# Fitting a minibinder to a molybdenum cofactor carrier

A site that mixes greasy side chains, charges and exposed backbone poses a chemical problem: a binder must cover the nonpolar patches while replacing the hydrogen bonds that polar groups make with water. Our target, a molybdenum cofactor carrier from a Rhodospirillaceae bacterium, presents such a site to a 91-residue minibinder. None of these binders has been made or tested; all structures and binding outcomes are computed.

Target sequence: MSSEPDSYVIDKIVSGGQTGVDRAALDAALRLGIECGGWCPLGRWAEDGEIAEHYPLQETESPDPAERTSLNVSESDGTLVLADEGLDDGSMLTVELAQKLGKSCLIFDFQGKGHVSDVRDWIVRDEVKILNVAGGRESTSPGIYELSIGFLTELFGSLKS

Starting binder: DDFDDALDEFLDELDDEDAKLVKRYLKFAKKTGGLKHFEALLKNASLEIEFVGEDVVIEIRYHDDDDDKDVTVLIRFDKNGIKFIEVKAEN

The predicted pose of the binder on its target:
């Protein structure tokens, strides 16, 4: 382990704390020692129950997930959406909000032929310092957590400077 | 029209899996543009196909009247298939 803290091209990872992609982003960031956070719904609600306290998320004023999604998009420099064979309704909302707010957005589908380096190049090109990560939840895209944790661990590892 | 014809020709050159993904993301672009009718998107959209080295980039540009923003959707392919989709909106 180096005698200095690791330095990354990005400053912070944010997500909404839902199962699947959201949770994988937080777990990957924590694993690598990258600052993470973001907004979650009032009550720390997710489809698998209350989001564990060790995830450093702030609650919005509403239990409506759309409010936390809007804040996570608006308070980030860019949004990465991970999908497995298309966007679910929540991921579609995220892309719509990024478009409405004029925020850079990249959609990476695991059924496609892209690579970690494609996402890394986008992060560098658009100077994304606060990265919002969104995508499918486990109930609509079974197995997407496992795909995402592997992908994001590799992606975030590649962002070391 | 010219947009539909160019898109159909391009889709016919893709394998079934890639064509299915492109169609799904084009359906999303129609919905997220705030367009009630696909025809309105096609009327105000332009389609450009570029080759960047061995990559192919499909660029779809349209104006979203509801939000007063110019929207660009980029779909990038290489010889192995679709790589990613990028969506950007500007005033």
């Amino acid at each position: 382990m180096s005698s200095e803290p690791d330095s990354y091209v990005i400053d912070k990872i944010v997500s909404g704390g839902q199962t699947g992609v959201d949770r994988a982003a937080l777990d990957a960031a924590l694993r690598l020692g990258i600052e993470c956070g973001g907004w979650c719904p009032l009550g720390r609600w997710a489809e698998d129950g209350e989001i564990a306290e060790h995830y450093p998320l702030q609650e919005t004023e509403s239990p409506d997930p759309a409010e936390r999604t809007s804040l996570n998009v608006s308070e980030s420099d860019g949004t990465l959406v991970l999908a497995d064979e298309g966007l679910d309704d929540g991921s579609m909302l995220t892309v719509e909000l990024a478009q409405k707010l004029g925020k850079s957005c990249l959609i990476f589908d695991f059924q496609g032929k892209g690579h970690v380096s494609d996402v890394r190049d986008w992060i560098v090109r658009d100077e994304v310092k606060i990265l919002n990560v969104a995508g499918g939840r486990e109930s609509t895209s079974p197995g997407i957590y496992e795909l995402s944790i592997g992908f994001l661990t590799e992606l975030f590892g590649s962002l070391k400077s | 029209d010219d947009f539909d014809d160019a898109l159909d020709e391009f889709l016919d050159e893709l394998d079934d899996e890639d064509a299915k993904l492109v169609k799904r993301y084009l359906k999303f672009a129609k919905k997220t543009g705030g367009l009630k009718h696909f025809e309105a998107l096609l009327k105000n959209a332009s389609l450009e196909i570029e080759f960047v080295g061995e990559d192919v980039v499909i660029e779809i540009r349209y104006h979203d009247d509801d939000d007063d923003k110019d929207v660009t959707v980029l779909i990038r392919f290489d010889k192995n298939g679709i790589k990613f989709i990028e969506v950007k909106a500007e005033n």

Initially, the binder's fourth strand pairs with target Cys105 and Ile107, while its second helix lies against target Glu85, Leu87 and Met92. Each round substitutes binder residues in the best design so far and is judged against that design.

## Round 1: aspartate 64 to serine, isoleucine 82 to phenylalanine

Asp64, in the second strand, hydrogen-bonds to target Gln99; loop residue Ile82 makes a backbone hydrogen bond with target Lys113. The variant shows a predicted gain in affinity, and both substitutions stay.

Ser64 only grazes Gln99, but Phe82 keeps the backbone bond and packs on target Gly112. A flat ring may suit glycine's exposed backbone. Binder Asp18 also gains a salt bridge to Lys113.

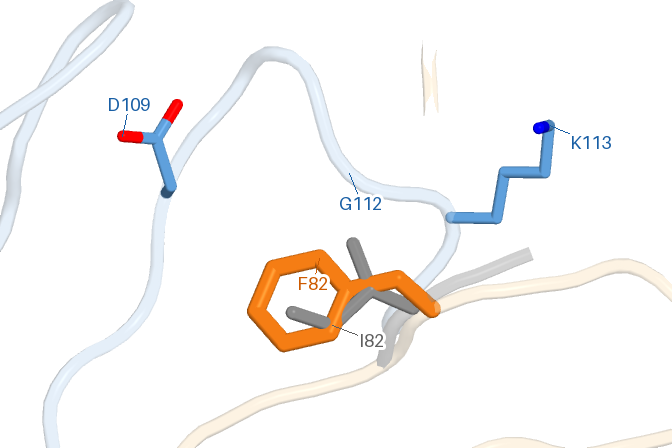
Isoleucine 82 to phenylalanine near target Asp109, Gly112 and Lys113, with the old side chain gray, the new orange and target residues blue. Throughout, dashed lines are the polar contacts of just the one model drawn; only those that persist from model to model count as bonds in the text.

## Round 2: phenylalanine 38 to tyrosine, phenylalanine 84 to histidine

Phe38, in the third helix, has no lasting target contact; Phe84, in the fourth strand, packs on target Leu106 and Asp118. Once both substitutions are introduced, the modelled interaction strengthens, and we keep them.

Tyr38 stays off the interface, while His84 adds target Phe108 to the earlier contacts. A polar ring plausibly suits a spot bordered by both hydrocarbon and carboxylate, though its effect is not isolated.

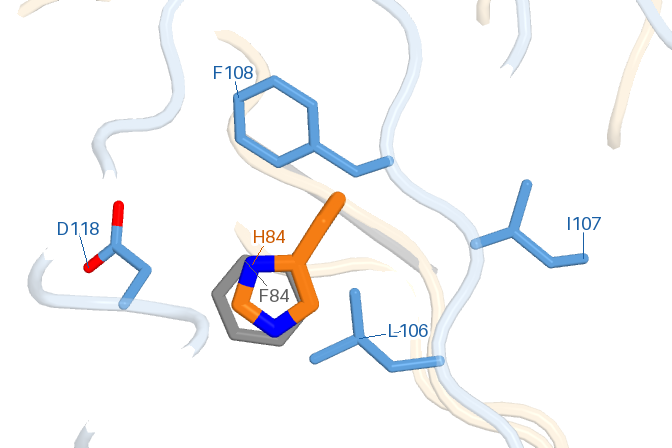
Phenylalanine 84 to histidine near target Leu106, Ile107, Phe108 and Asp118.

## Round 3: phenylalanine 28 to asparagine, lysine 30 to alanine

In the second helix, Phe28 packs on target Leu87, Met92 and Val95, while Lys30 has no steady partner. Predicted recognition of the target improves, so both carry forward.

Asn28 only brushes Leu87 and Met92, and Ala30 makes no lasting contact. Binder Arg24 gains packing on target Glu85, but the contacts do not really explain the improvement.

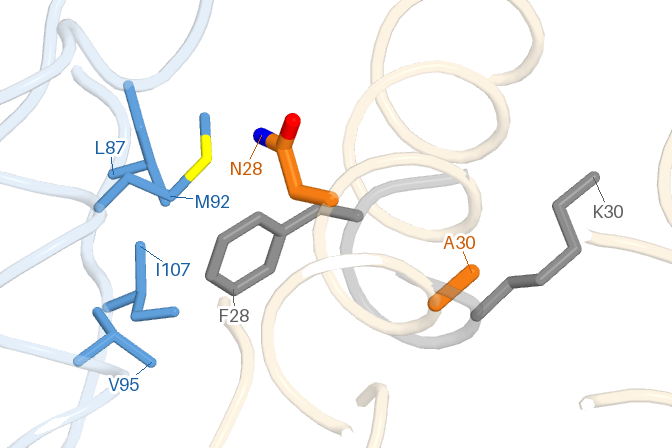
Phenylalanine 28 to asparagine and lysine 30 to alanine, with target Leu87, Met92, Val95 and Ile107.

## Round 4: arginine 24 to lysine, tyrosine 62 to serine

Arg24, in the second helix, packs on target Glu85 and hydrogen-bonds to its backbone; Tyr62, in the second strand, grazes target Gln99. This variant suffers a large loss in predicted affinity and is discarded.

Lys24 keeps the bond but not the packing, Ser62 loses touch, and binder Asp67 releases target Gln99 and Lys100. Either substitution could be responsible.

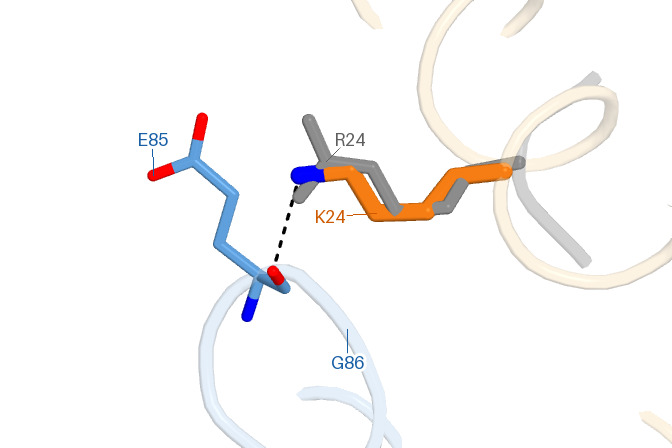
Arginine 24 to lysine near target Glu85 and Gly86.

## Round 5: glycine 33 to asparagine

Gly33, in the second helix, lies just within reach of target Gln99. With asparagine introduced, the computed interaction strengthens, and the substitution stays.

Asn33 is equally peripheral. Binder Glu86 gains packing on target Trp122, while Arg24 loses its packing on target Glu85. The benefit may be indirect, perhaps from replacing a flexible glycine.

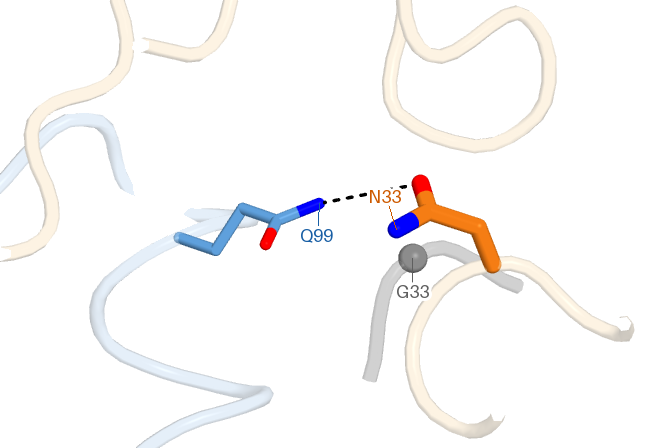
Glycine 33 to asparagine near target Gln99.

## Round 6: aspartate 18 to glutamate, tyrosine 25 to lysine

Both sit in the second helix. Asp18 forms a salt bridge with target Lys113; Tyr25 covers target Gly86, Leu87, Ile107 and Asp109, hydrogen-bonding to the last. Predicted recognition is far poorer, and neither substitution is kept.

Neither new side chain holds a steady contact, and binder Asp15 and Leu21 also lose contacts. Lysine probably cannot replace a broad ring on this partly nonpolar patch, though the longer acid may contribute.

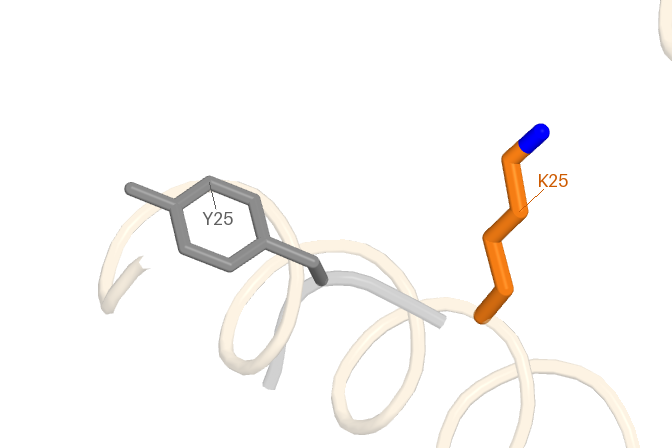
Tyrosine 25 to lysine, with the old binder overlaid on the new pose and no target residue near enough to draw.

## Round 7: phenylalanine 82 to histidine, lysine 83 to tyrosine

Phe82 holds target Gly112 and Lys113. Lys83, in the fourth strand, packs on target Gly114 and forms a salt bridge with target Asp118. The computed result is a large loss in affinity, so we drop the pair.

The binder shifts, His82 meeting Lys113 and Tyr83 meeting Gly112. The Asp118 bridge disappears, as do those from binder Asp15 and Asp18 to Lys113. Lost charge pairing is a likely cause.

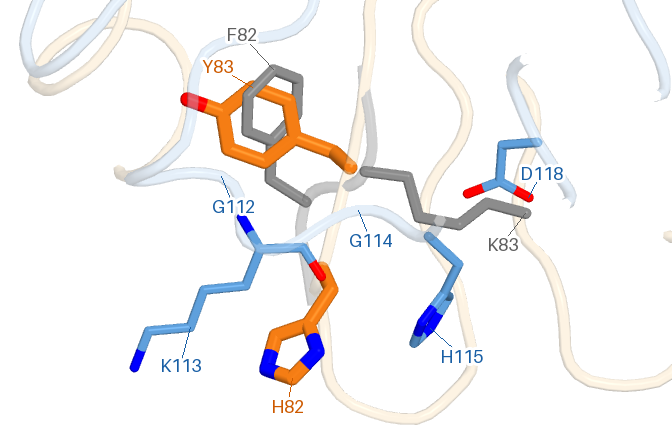
Lysine 83 to tyrosine and phenylalanine 82 to histidine, with target Gly112, Lys113, Gly114, His115 and Asp118.

## Round 8: alanine 89 to arginine

Ala89, in the fourth strand, packs on target Gln99. Once arginine is introduced, the predicted interaction weakens sharply, so alanine remains.

Arg89 instead reaches target Gly102 and the backbone of Lys100, while binder Asp67 loses its hydrogen bond to Gln99. The long, charged side chain apparently disturbs a close fit, and its new contacts do not compensate.

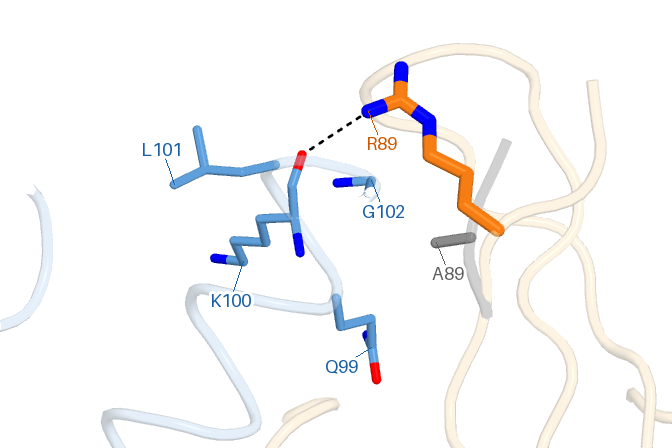
Alanine 89 to arginine near target Gln99, Lys100, Leu101 and Gly102.

## Round 9: asparagine 28 to glutamine, threonine 32 to valine

In the second helix, Asn28 now packs on target Met92, and Thr32 on target Glu96. Modelled recognition is about equal to that of the best design so far, which we retain.

Gln28 adds packing and a hydrogen bond to the backbone of target Leu87; Val32 still meets Glu96. Binder Glu86 leaves target Trp122, so gains and losses may cancel.

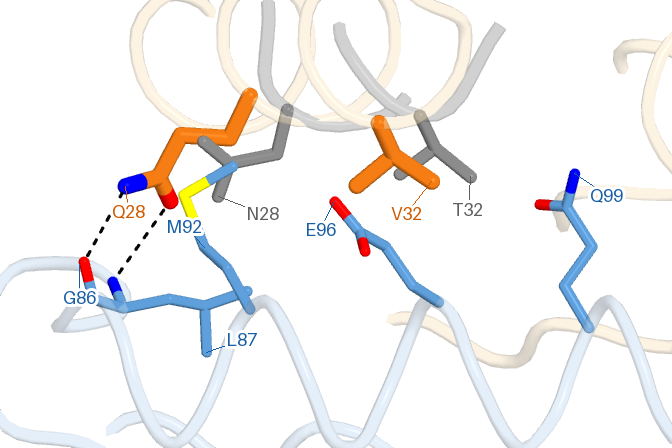
Asparagine 28 to glutamine and threonine 32 to valine, with target Gly86, Leu87, Met92, Glu96 and Gln99.

## Round 10: leucine 21 to lysine, lysine 83 to tyrosine

Leu21, in the second helix, packs on target Glu85, Asp109 and Gln111; Lys83 pairs with target Asp118. The variant shows a large predicted loss in affinity and is set aside.

The binder shifts, neither new residue keeps a contact, and both salt bridges to target Lys113 break. Tyr83 again accompanies a displaced binder, suggesting that Lys83 anchors it, though neither round tests this alone.

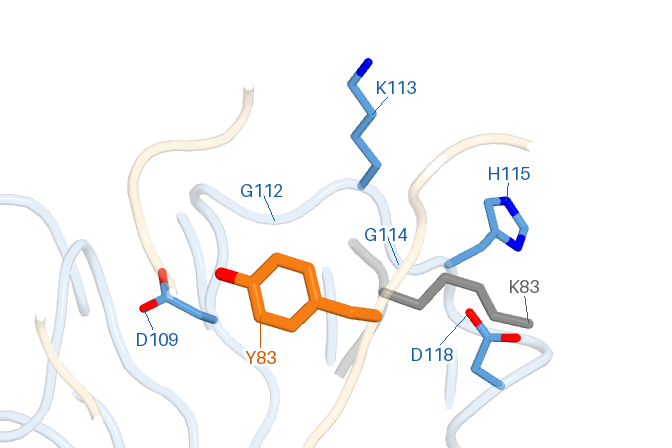
Lysine 83 to tyrosine, with target Asp109, Gly112, Lys113, Gly114, His115 and Asp118.

## Round 11: arginine 24 to lysine, aspartate 78 to phenylalanine

Arg24 hydrogen-bonds to the backbone of target Glu85; loop residue Asp78 skims target His115. With these substitutions, the modelled interaction weakens greatly, and neither stays.

Lys24 preserves the bond, Phe78 finds no partner, and binder Glu86 leaves target Trp122. These small changes explain little, but both Lys24 variants fare badly, hinting that arginine's broad guanidinium group matters.

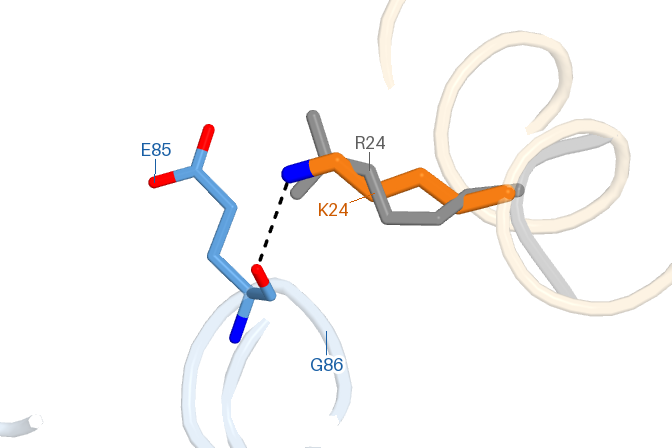
Arginine 24 to lysine beside target Glu85 and Gly86.

## Round 12: serine 64 to asparagine, glycine 81 to alanine

Ser64 lightly touches target Gln99, as loop residue Gly81 does target Lys113. Predicted recognition is much poorer, and the pair is discarded.

Asn64 remains marginal and Ala81 packs on Lys113, but binder Asp67 loses its bond to Gln99. The loop may need glycine's backbone freedom, or position 64 may prefer a smaller residue.

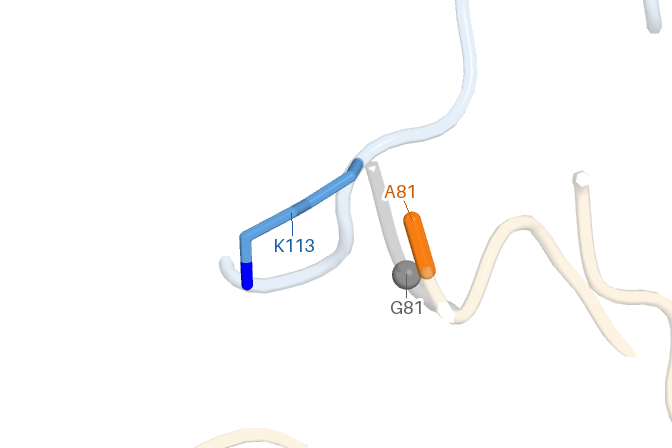
Glycine 81 to alanine near target Lys113.

## Round 13: aspartate 18 to lysine, aspartate 78 to glutamate

Asp18 pairs with target Lys113, and Asp78 grazes target His115. Computed affinity falls steeply, so both aspartates remain.

Glu78 packs on Lys113, but Lys18 makes no steady contact and binder Asp15 loses its bridge too. Charge reversal plausibly hurts; since glutamate also loses the bridge in round 6, length may matter as well.

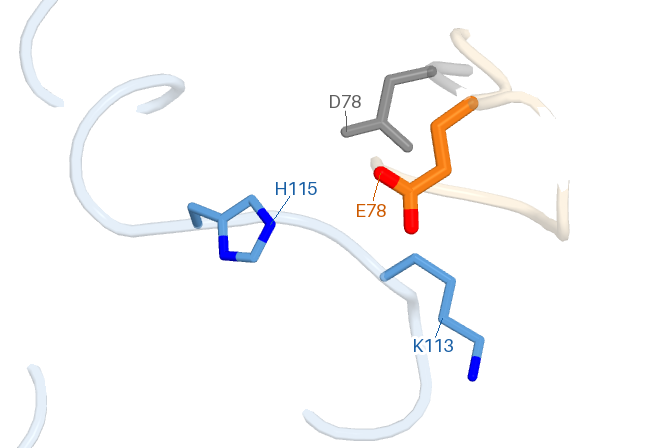
Aspartate 78 to glutamate near target Lys113 and His115.

## Round 14: threonine 32 to methionine, leucine 47 to glycine

Thr32 packs on target Glu96; Leu47, in the first strand, has no steady target contact. Once both substitutions are introduced, the predicted interaction strengthens, and we keep them.

Met32 spreads across target Met92, Val95 and Glu96, while Gly47 stays off the interface. Methionine's flexible nonpolar chain probably reaches surface that threonine and valine cannot, although its effect is not isolated.

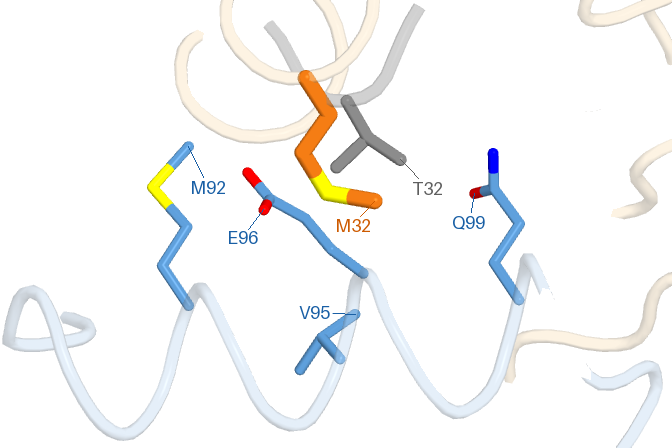
Threonine 32 to methionine near target Met92, Val95, Glu96 and Gln99.

## Round 15: tyrosine 25 to phenylalanine, glutamate 86 to isoleucine

Tyr25 covers target Gly86, Leu87 and Ile107 and hydrogen-bonds to target Asp109. Glu86, in the fourth strand, packs on target Leu106 and pairs with target Arg125. Predicted recognition is essentially unchanged, and neither substitution is adopted.

Phe25 retains only Ile107, while Ile86 packs on Leu106 and target Trp122. Nonpolar packing may offset the lost polar contacts.

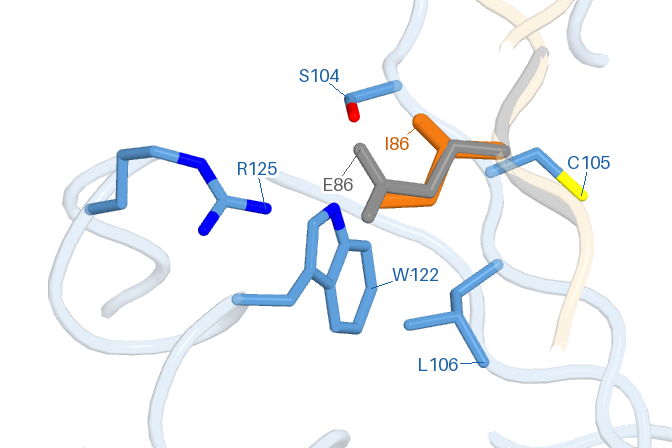
Glutamate 86 to isoleucine, with target Ser104, Cys105, Leu106, Trp122 and Arg125.

## The resulting design

The best design overall comes from round 14 and carries Asn28, Ala30, Met32, Asn33, Tyr38, Gly47, Ser64, Phe82 and His84. It is predicted to bind far better than the start, with a confidently modelled interface.

Final binder: DDFDDALDEFLDELDDEDAKLVKRYLKNAAKMNGLKHYEALLKNASGEIEFVGEDVVIEIRYHSDDDDKDVTVLIRFDKNGFKHIEVKAEN

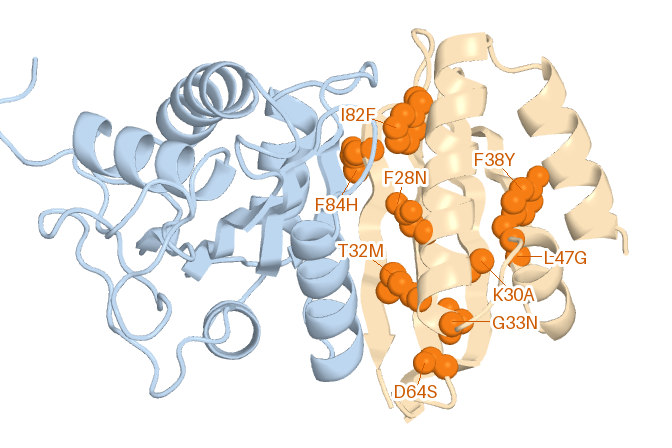
The final complex, with the target pale blue, the binder pale orange and side chains that differ from the start as orange spheres.

## What this target wants

The predictions favor a binder whose Ile85 and Val87 pair backbone to backbone with target Ile107 and Cys105. Nearby, they favor an aromatic ring at binder position 82 against target Gly112, lysine at 83 for target Asp118, histidine at 84 beside target Leu106 and Phe108, and a small residue at 89 against target Gln99.

Along the binder's second helix, they favor aspartate at 18 for target Lys113, leucine at 21 and arginine at 24 against target Glu85, a ring at 25 over target Ile107, and a long nonpolar chain at 32 over target Met92 and Val95. Binder positions 28 and 86 appear more tolerant.

Most of these preferences are inferred from paired substitutions. The clearest thing to avoid is arginine at binder position 89; the predictions also disfavor variants with lysine at 18, 21, 24 or 25, tyrosine at 83, or alanine at 81.